# Binder design against a DSBA-like thioredoxin domain

A tryptophan lodged between two closely spaced cysteines marks the binding site on this target, a DSBA-like thioredoxin domain-containing protein from Alphaproteobacteria. The binder is a 79-residue miniprotein. Every structure and outcome here is computed, and none rests on a binding measurement.

Target sequence, possibly one domain of the protein: MPRFTYLYDTYCGWCYAGAPVISALVEAGAEVEMHHRWLFAPEHAQTMGSGLGRMIEQHDARAEQLSGQPFSETYRENILRAPEERLESTLTAQAAALVHDQGAKVEMALARRLQKARWEEGRSAQDAAYIEQILSDEFDTSTALSDASDAARAMAQETERLMHQYGLSGVPVLIMERDETLYNIALSDYYNRPEEITTLLR

Starting binder: DDSFSLILFQYEKDNNLYMFVFDSKSGLVKAYRKDLDTGEETFLDEMTVKEYYKYMKDDFPDEYYDSGYIFYYYYFFYR

Co-folded model of the target and the binder:
């Protein structure tokens, strides 16, 4: 059985496009090691009004076309076109750290739920209370996000080490190990047919 | 020994498998061709990671853009 390593940032639009593919892989029982990258750390956070919103809009259009994932009008109004909204994934990195030890099914379900909050519900990346409500109500986790700051930072440092070791720069990344050979899996081959990823398990 | 090789990208053409392999020891991307009938592998070239991404942008633009790499590049280096 092959083993997988998935490197992601919950708020990366291309990770959102690929999320159904990773979900199909995890639900099929694949061994997946999840690594939240924290690409949008505070020192790198930019606001939508900085020009970032226009760049994201172009990528969103292609990601929507390829994946069929919903990019709601609520998201466009509340997030994409809100000039002071920062693309910062601190809270999702903290949330991922809180559930990481529960395994890939739980962590991937959390990533999907937080992506829904962003792209379907138009919730701000800075809405800690809403994310904590999701964790409490849906993931049986009442720990405050700020209490996971050290764990999230440690996970981010390990993920950056892996990215550097692999010679890769962007997310999402899915690495498959089969018979001691490492492959960078082209997730874009699966965006419109996510269940086909399970053929890698044969 | 902590070294490894990662197949970054591969494709088939004219009954050959072309492979781009990141070699952690050298830090370079090495290109190979494998004859699918005989299994013979031939070293073709080596390049930096930056040169590899330029090659992907030029020769495999859909795979390049759809991978999220172009978003990363513009996020960190364009502004």
């Amino acid at each position: 059985m092959p083993r997988f390593t998935y490197l992601y940032d919950t708020y990366c639009g291309w990770c959102y496009a690929g999320a159904p593919v990773i979900s199909a892989l995890v639900e099929a029982g694949a061994e997946v090691e999840m690594h939240h990258r924290w690409l949008f750390a505070p020192e790198h956070a930019q606001t939508m009004g900085s020009g970032l919103g226009r760049m994201i809009e172009q990528h969103d259009a292609r990601a929507e076309q390829l994946s069929g994932q919903p990019f709601s009008e609520t998201y466009r109004e509340n997030i994409l076109r809100a000039p002071e909204e920062r693309l910062e994934s601190t809270l999702t990195a903290q949330a991922a750290a809180l559930v990481h030890d529960q395994g890939a099914k739980v962590e991937m379900a959390l990533a999907r739920r937080l992506q829904k909050a962003r792209w379907e519900e138009g919730r701000s990346a800075q809405d800690a209370a809403y994310i904590e409500q999701i964790l409490s109500d849906e993931f049986d986790t009442s720990t405050a996000l700020s209490d996971a700051s050290d764990a999230a930072r440690a996970m981010a440092q390990e993920t950056e080490r892996l990215m550097h070791q692999y010679g890769l720069s962007g997310v999402p990344v899915l690495i498959m190990e089969r018979d001691e050979t490492l492959y960078n899996i082209a997730l874009s081959d699966y965006y419109n047919r996510p269940e086909e990823i399970t053929t890698l398990l044969r | 020994d902590d070294s490894f090789s990662l197949i970054l990208f591969q494709y088939e053409k004219d009954n050959n498998l072309y492979m781009f392999v990141f070699d952690s020891k050298s830090g370079l991307v090495k290109a190979y061709r494998k004859d699918l009938d005989t299994g013979e592998e031939t070293f073709l070239d080596e390049m930096t990671v930056k040169e590899y991404y330029k090659y992907m942008k030029d020769d495999f633009p859909d795979e390049y853009y759809d991978s999220g790499y172009i978003f990363y590049y513009y996020y960190f280096f364009y502004r």

The binder lays its first strand alongside a target strand and sets its third helix against a largely hydrophobic patch. Each candidate carries substitutions in the binder and is compared with the parent sequence, the best design up to that point.

## Around the binder's strands and helix 2

What happens with F4K, in the loop before strand 1, together with F22Y in strand 2? The candidate is predicted to bind far more tightly. F4 lies against the target's Q165, Y166 and L182, whereas K4 keeps L182 and forms a salt bridge with the target's E177. Y22 retains the old ring's contacts with target Y166 and G167 and adds Q165. The charge pair and the more polar ring plausibly suit this partly polar surface, though neither is tested alone. Both substitutions enter the parent sequence.

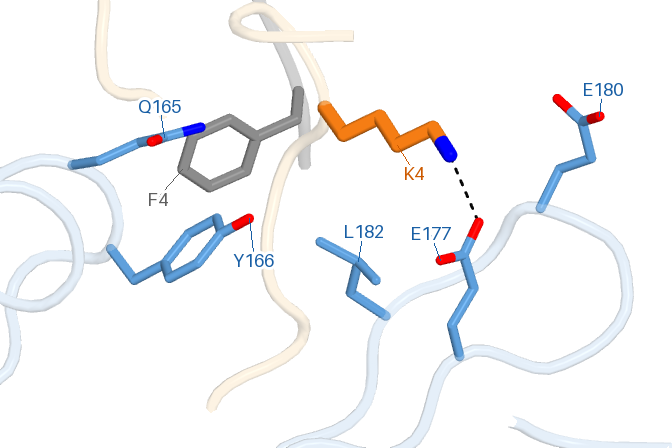
F4K beside target Q165, Y166, E177 and L182, with the old side chain gray, the new one orange and target residues blue. In every panel, a dashed line is a polar contact in that particular model; the discussion ignores those that don't recur across predictions.

How does D66Y, in helix 2, fare? It comes out behind in the prediction. The aspartate forms a salt bridge with the target's R62 and touches its L66. Tyrosine keeps L66, reaches the target's W14 and hydrogen-bonds to R62, but carries no charge. The extra surface apparently does not repay the lost ion pair.

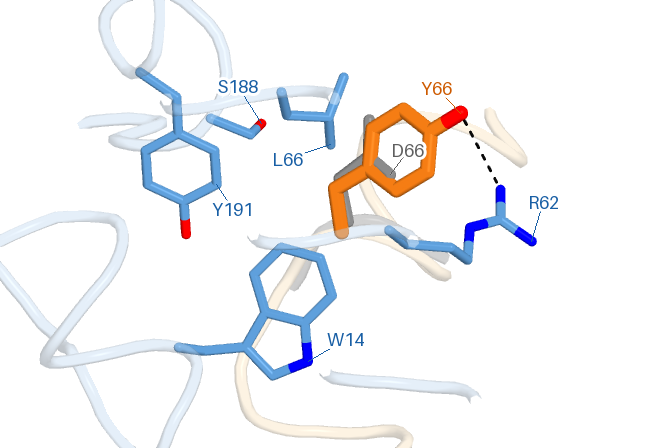
D66Y with target W14, R62, L66 and Y191.

## Strand 1 and helix 3

What follows from S5V, just before strand 1, with F71M in helix 3? Predicted affinity is far lower. V5 gains a backbone hydrogen bond with target L182, which serine only grazes. However, F71 nestles among the target's F40, M55 and H59, and methionine keeps only M55. A flexible chain probably fills this space less well than a flat ring, although the two effects cannot be separated.

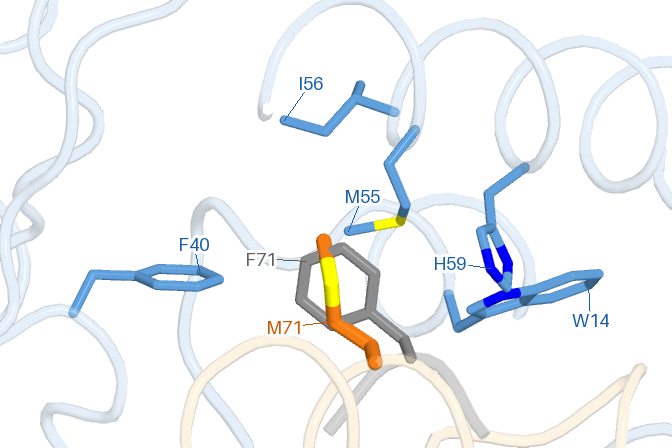
F71M among target F40, M55, I56 and H59.

Where does S5G with L8V, in strand 1, leave the design? By the model, it is far less likely to bind. Position 5 skims target L182 as either serine or glycine. L8 hydrogen-bonds through its backbone to target N184, a bond that V8 loses. Glycine's flexibility or valine's different shape may unsettle the strand pairing.

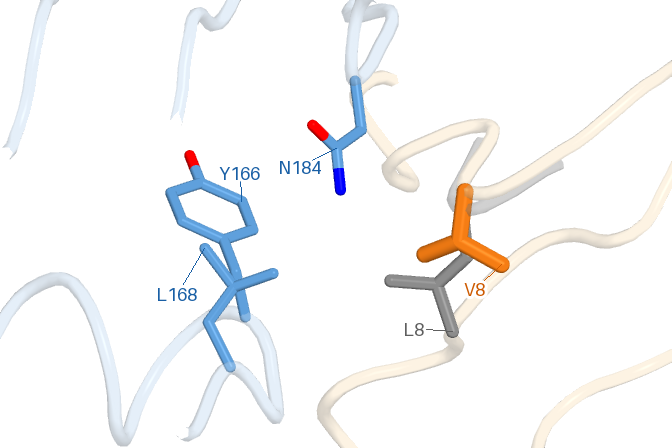
L8V near target Y166, L168 and N184.

What do Y69F and Y72L do together in helix 3? The candidate is predicted to bind much more weakly. Y69 touches the target's S169, but F69 finds no lasting partner. Y72 spans target R37, L39, S169 and G170, while leucine merely brushes L39. Tyrosine, with a ring and a hydroxyl, seems better matched to this mixed polar and nonpolar surface.

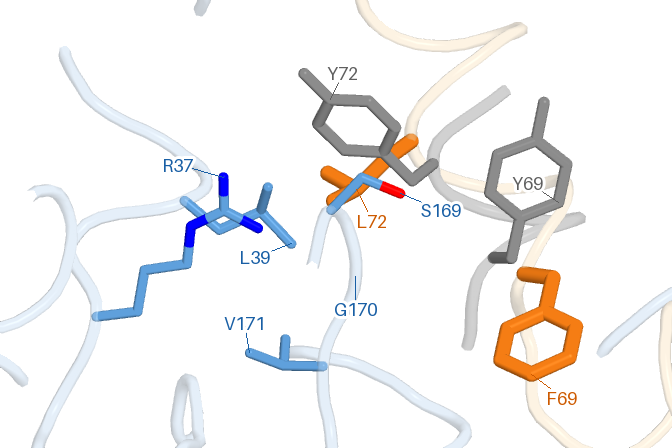
Y72L and Y69F with target R37, L39, S169 and G170.

How does the model treat S5L combined with Y75A in helix 3? It puts the pair far behind. Leucine at position 5 stays as marginal to target L182 as serine. Y75 rests against the target's F40, H44, Q46, L52 and M55 and hydrogen-bonds with the backbone of H44 and Q46. Alanine leaves only a faint touch on H44, so the emptied pocket is the likelier cause.

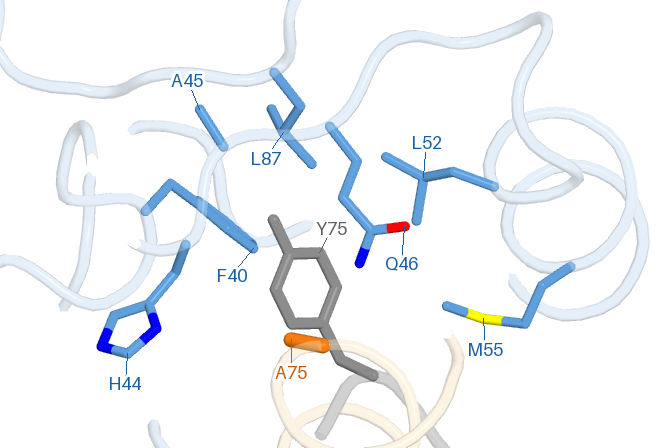
Y75A with target F40, H44, Q46, L52 and M55.

What comes of G68D and F76A, both in helix 3? Predicted affinity falls steeply. G68 hardly meets target G170 and V171, whereas D68 contacts G170 and forms a salt bridge with target R37. Alanine gives up F76's contacts with the target's L39 and H44. The binder also shifts, and its D66 parts from target R62. Crowding at 68, the missing ring at 76, or both may outweigh the new charge pair.

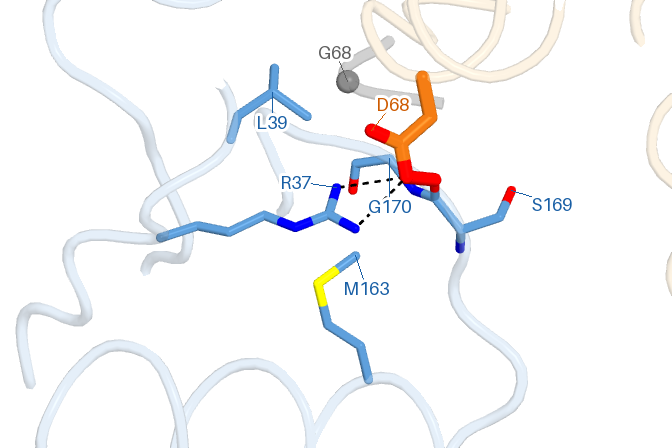
G68D near target R37, L39 and G170, with the old binder laid onto the new pose.

What is the effect of I7T alone, in strand 1? The binder is predicted to bind far more weakly. Threonine preserves the backbone hydrogen bonds to target L182 and N184 and the contact with Y183, but loses isoleucine's contact with target T181. Both side chains are β-branched and suit a strand, which suggests that isoleucine's larger nonpolar surface is what matters.

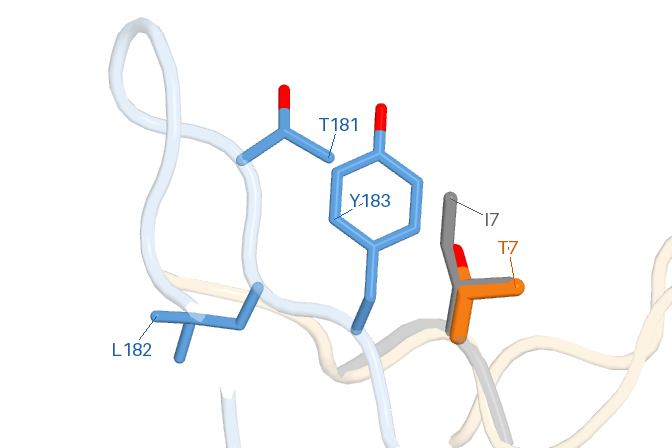
I7T opposite target T181, L182 and Y183.

How do D2Y, in the N-terminal loop, and Y75L compare with the parent sequence? They come out behind in the prediction. D2 only grazes target Q165, and Y2 makes no persistent contact. L75 touches the target's L39 and F40 but lacks the tyrosine's hydrogen bonds and its reach to H44, Q46, L52 and M55. The setback is smaller than in the alanine candidate, perhaps because leucine partly fills the pocket, though the accompanying substitutions differ.

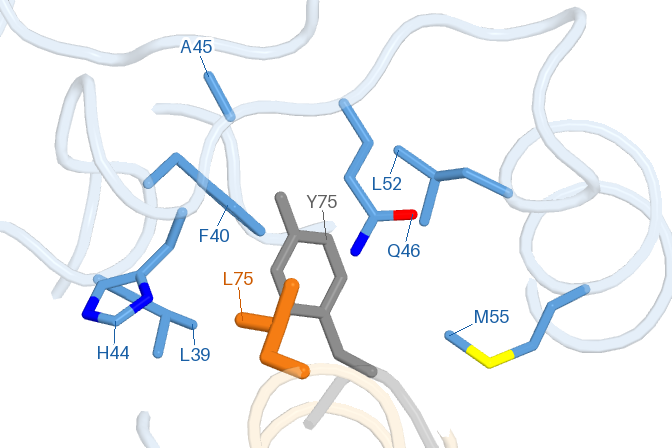
Y75L with target L39, F40, H44, Q46 and L52.

What if I7T is paired with Y69I? Predicted affinity is lower than the parent's. T7 again loses target T181, and I69 exchanges tyrosine's contact with target S169 for a glancing one with G170. Elsewhere, the binder's D62 pairs with target R62, its Y65 meets W14 and its Y53 bonds to the G167 backbone. These gains might explain why the drop is milder than with I7T alone, but they do not establish a benefit from Y69I.

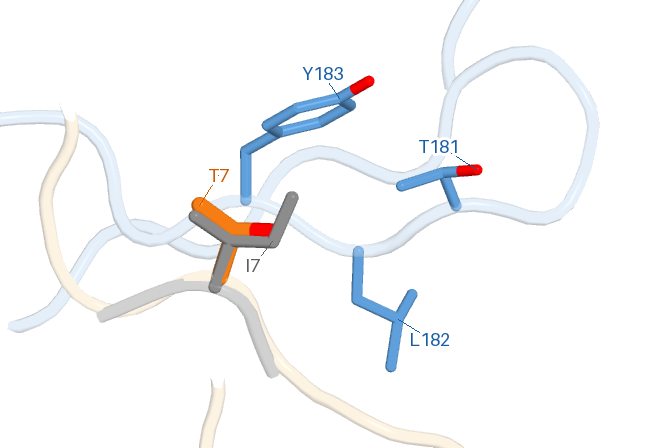
I7T beside target T181, L182 and Y183.

## The rim and the aromatic cluster

What does the loop substitution S24Y change? Predicted affinity is about the same. Serine just reaches the target's Q165, and tyrosine lies against both H164 and Q165. Covering this polar rim seems to add little, and the substitution is not kept.

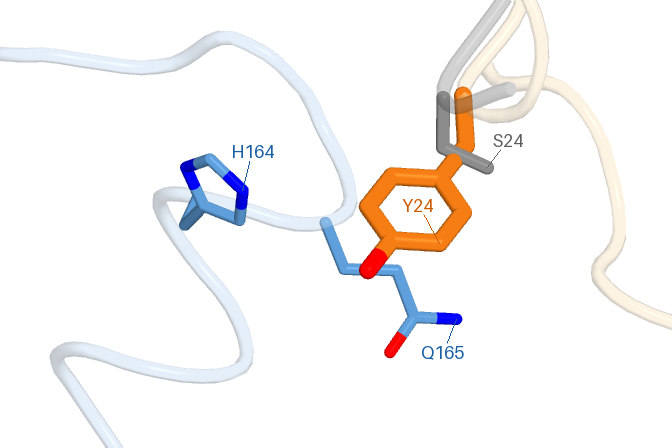
S24Y next to target H164 and Q165.

How does Y65G, in helix 2, fare alongside F76Y? The candidate is much less likely to bind, by the model. Y65's light touch on target W14 disappears, and Y76 holds neither of phenylalanine's target partners, L39 and H44. Glycine tends to destabilize helices and could disturb the neighboring helix 3, but this pair alone cannot show which substitution is responsible.

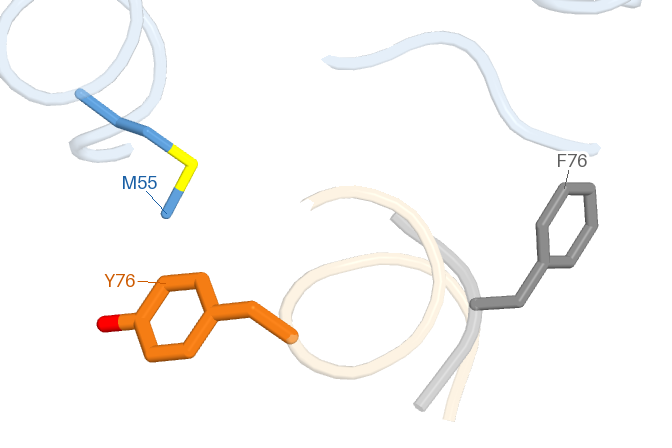
F76Y with target M55, the old binder laid onto the new pose.

What about V49H, in helix 1? It finishes about level in the prediction. Valine sits at the edge of contact with target G167, while histidine touches it and hydrogen-bonds to its backbone. A peripheral hydrogen bond may do little more than replace one with water. The parent sequence keeps valine.

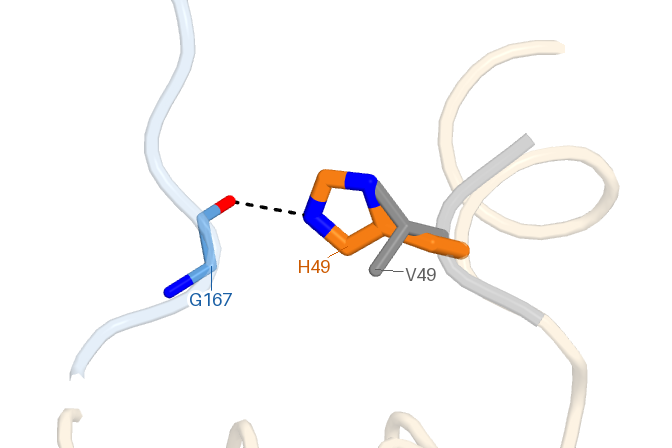
V49H beside target G167.

And F76Y by itself? It is predicted to bind about as tightly as the parent, which stays unchanged. Y76 keeps the contacts with target L39 and H44 and adds a hydrogen bond to the L39 backbone, while binder Y75 loosens its hold on target Q46. Either ring seems acceptable here, so the earlier loss points to Y65G or to the combination.

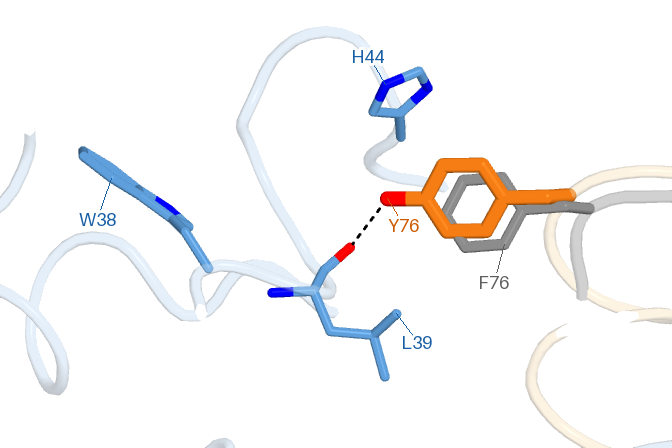
F76Y with target W38, L39 and H44.

What results from L8Q with Y75T? Predicted affinity is much lower. Where L8 offers a backbone bond to target N184, Q8 hydrogen-bonds to N184 and to the backbone of target Y166. T75, however, retains only M55 from the tyrosine's pocket. The binder shifts, its F71 leaving target F40 and its Y72 leaving S169 and G170. Every candidate that replaces Y75 falls behind, suggesting that it anchors helix 3, though each carries a second substitution.

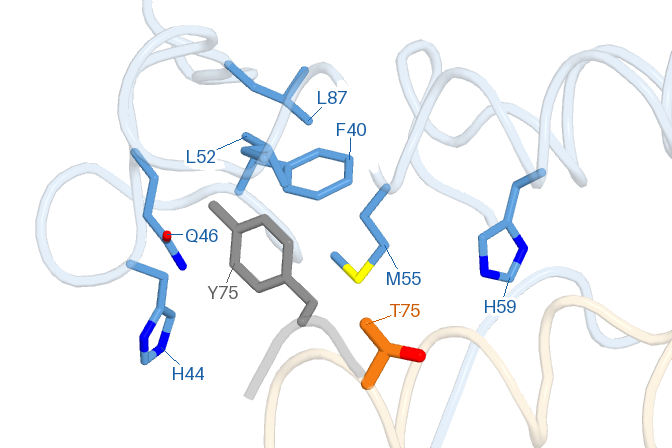
Y75T with target F40, H44, Q46, L52 and M55.

How is F71Y, which adds only a hydroxyl, received? It comes out far behind in the prediction. The ring still meets target F40 and M55, but trades H59 for C12. The binder's D66 also loses target R62 and L66, and its Y72 loses G170. The hydroxyl may be hard to accommodate in this hydrophobic space. Together with the methionine candidate, this suggests a close fit to phenylalanine.

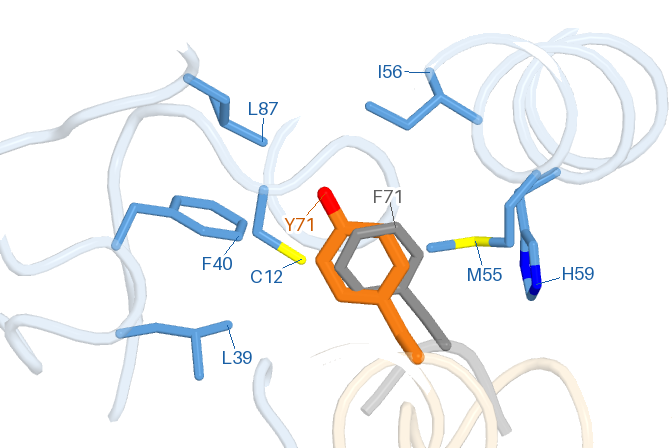
F71Y among target C12, F40, M55 and H59.

## The faces of helices 2 and 3

What does E63Y do in helix 2? The candidate is predicted to bind more tightly. Glutamate has no stable target partner, whereas tyrosine lies against the target's A186 and D189 and hydrogen-bonds to D189. Removing a negative charge near that aspartate may help as well. E63Y joins the parent sequence.

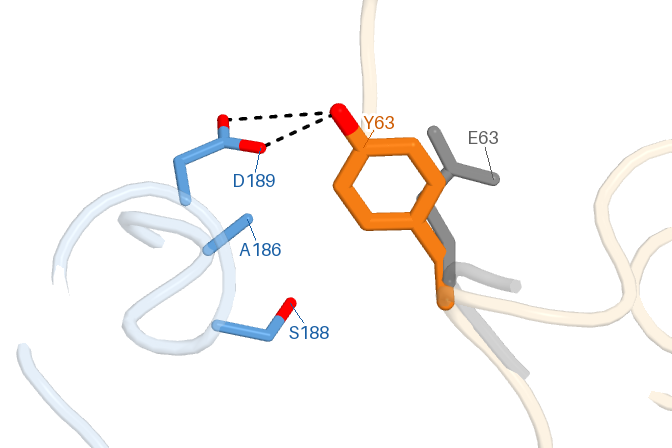
E63Y with target A186, S188 and D189.

How does Y74D, in helix 3, compare with this parent? Predicted affinity is essentially unchanged. Both side chains touch target M55, and aspartate adds a hydrogen bond to H59. Nearby, binder F71 gains target W14 and L39, while binder Y72 loses R37 and binder D66 loses L66. The gains and losses may cancel, and the substitution is not kept.

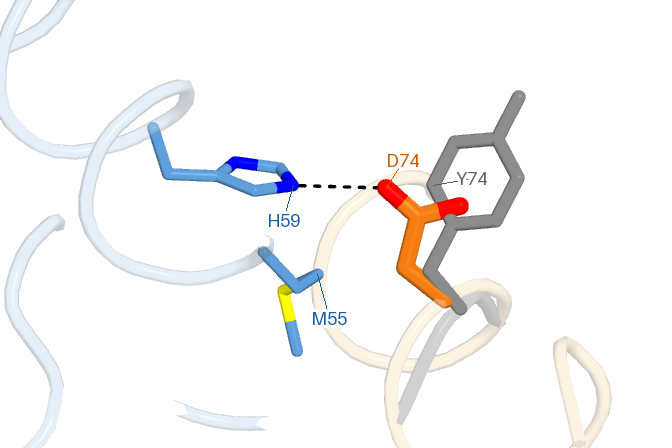
Y74D near target M55 and H59.

## The whole complex

The best design carries F4K, F22Y and E63Y. It is predicted to bind far more tightly than the starting binder, and its interface is modelled with confidence.

Final binder: DDSKSLILFQYEKDNNLYMFVYDSKSGLVKAYRKDLDTGEETFLDEMTVKEYYKYMKDDFPDYYYDSGYIFYYYYFFYR

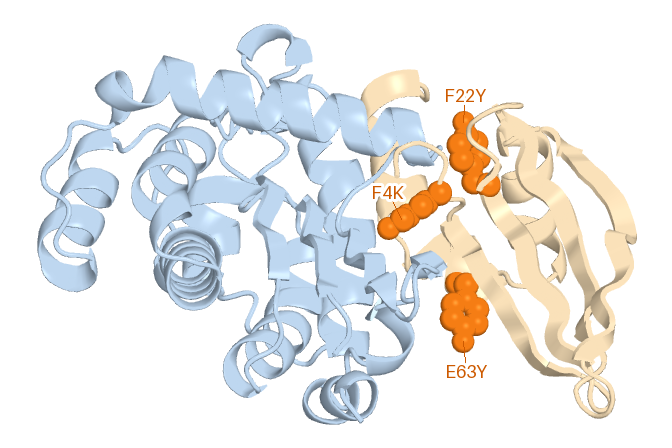
The final complex, with the target pale blue, the binder pale orange and the side chains that differ from the start as orange spheres.

## What this target wants

The predictions favor a binder strand paired with target L182 and N184, with nonpolar side chains at binder positions 6 to 8 and isoleucine over threonine at 7. They also favor an aromatic face on helix 3: phenylalanine at 71, tyrosine at 72 and 75, and either ring at 76. The evidence for 72 and 75 comes only from paired substitutions.

Around this core, the model prefers aspartate at 66 facing target R62, tyrosine at 63 facing target D189, and lysine at 4 near target E177 together with tyrosine at 22.

The predictions argue against shrinking the rings at 71, 72, 75 and 76, adding a hydroxyl at 71, or giving up the charge at 66. Glycine at 65 is also suspect. Extra contacts from positions 24, 49 and 74 leave predicted affinity about where it was.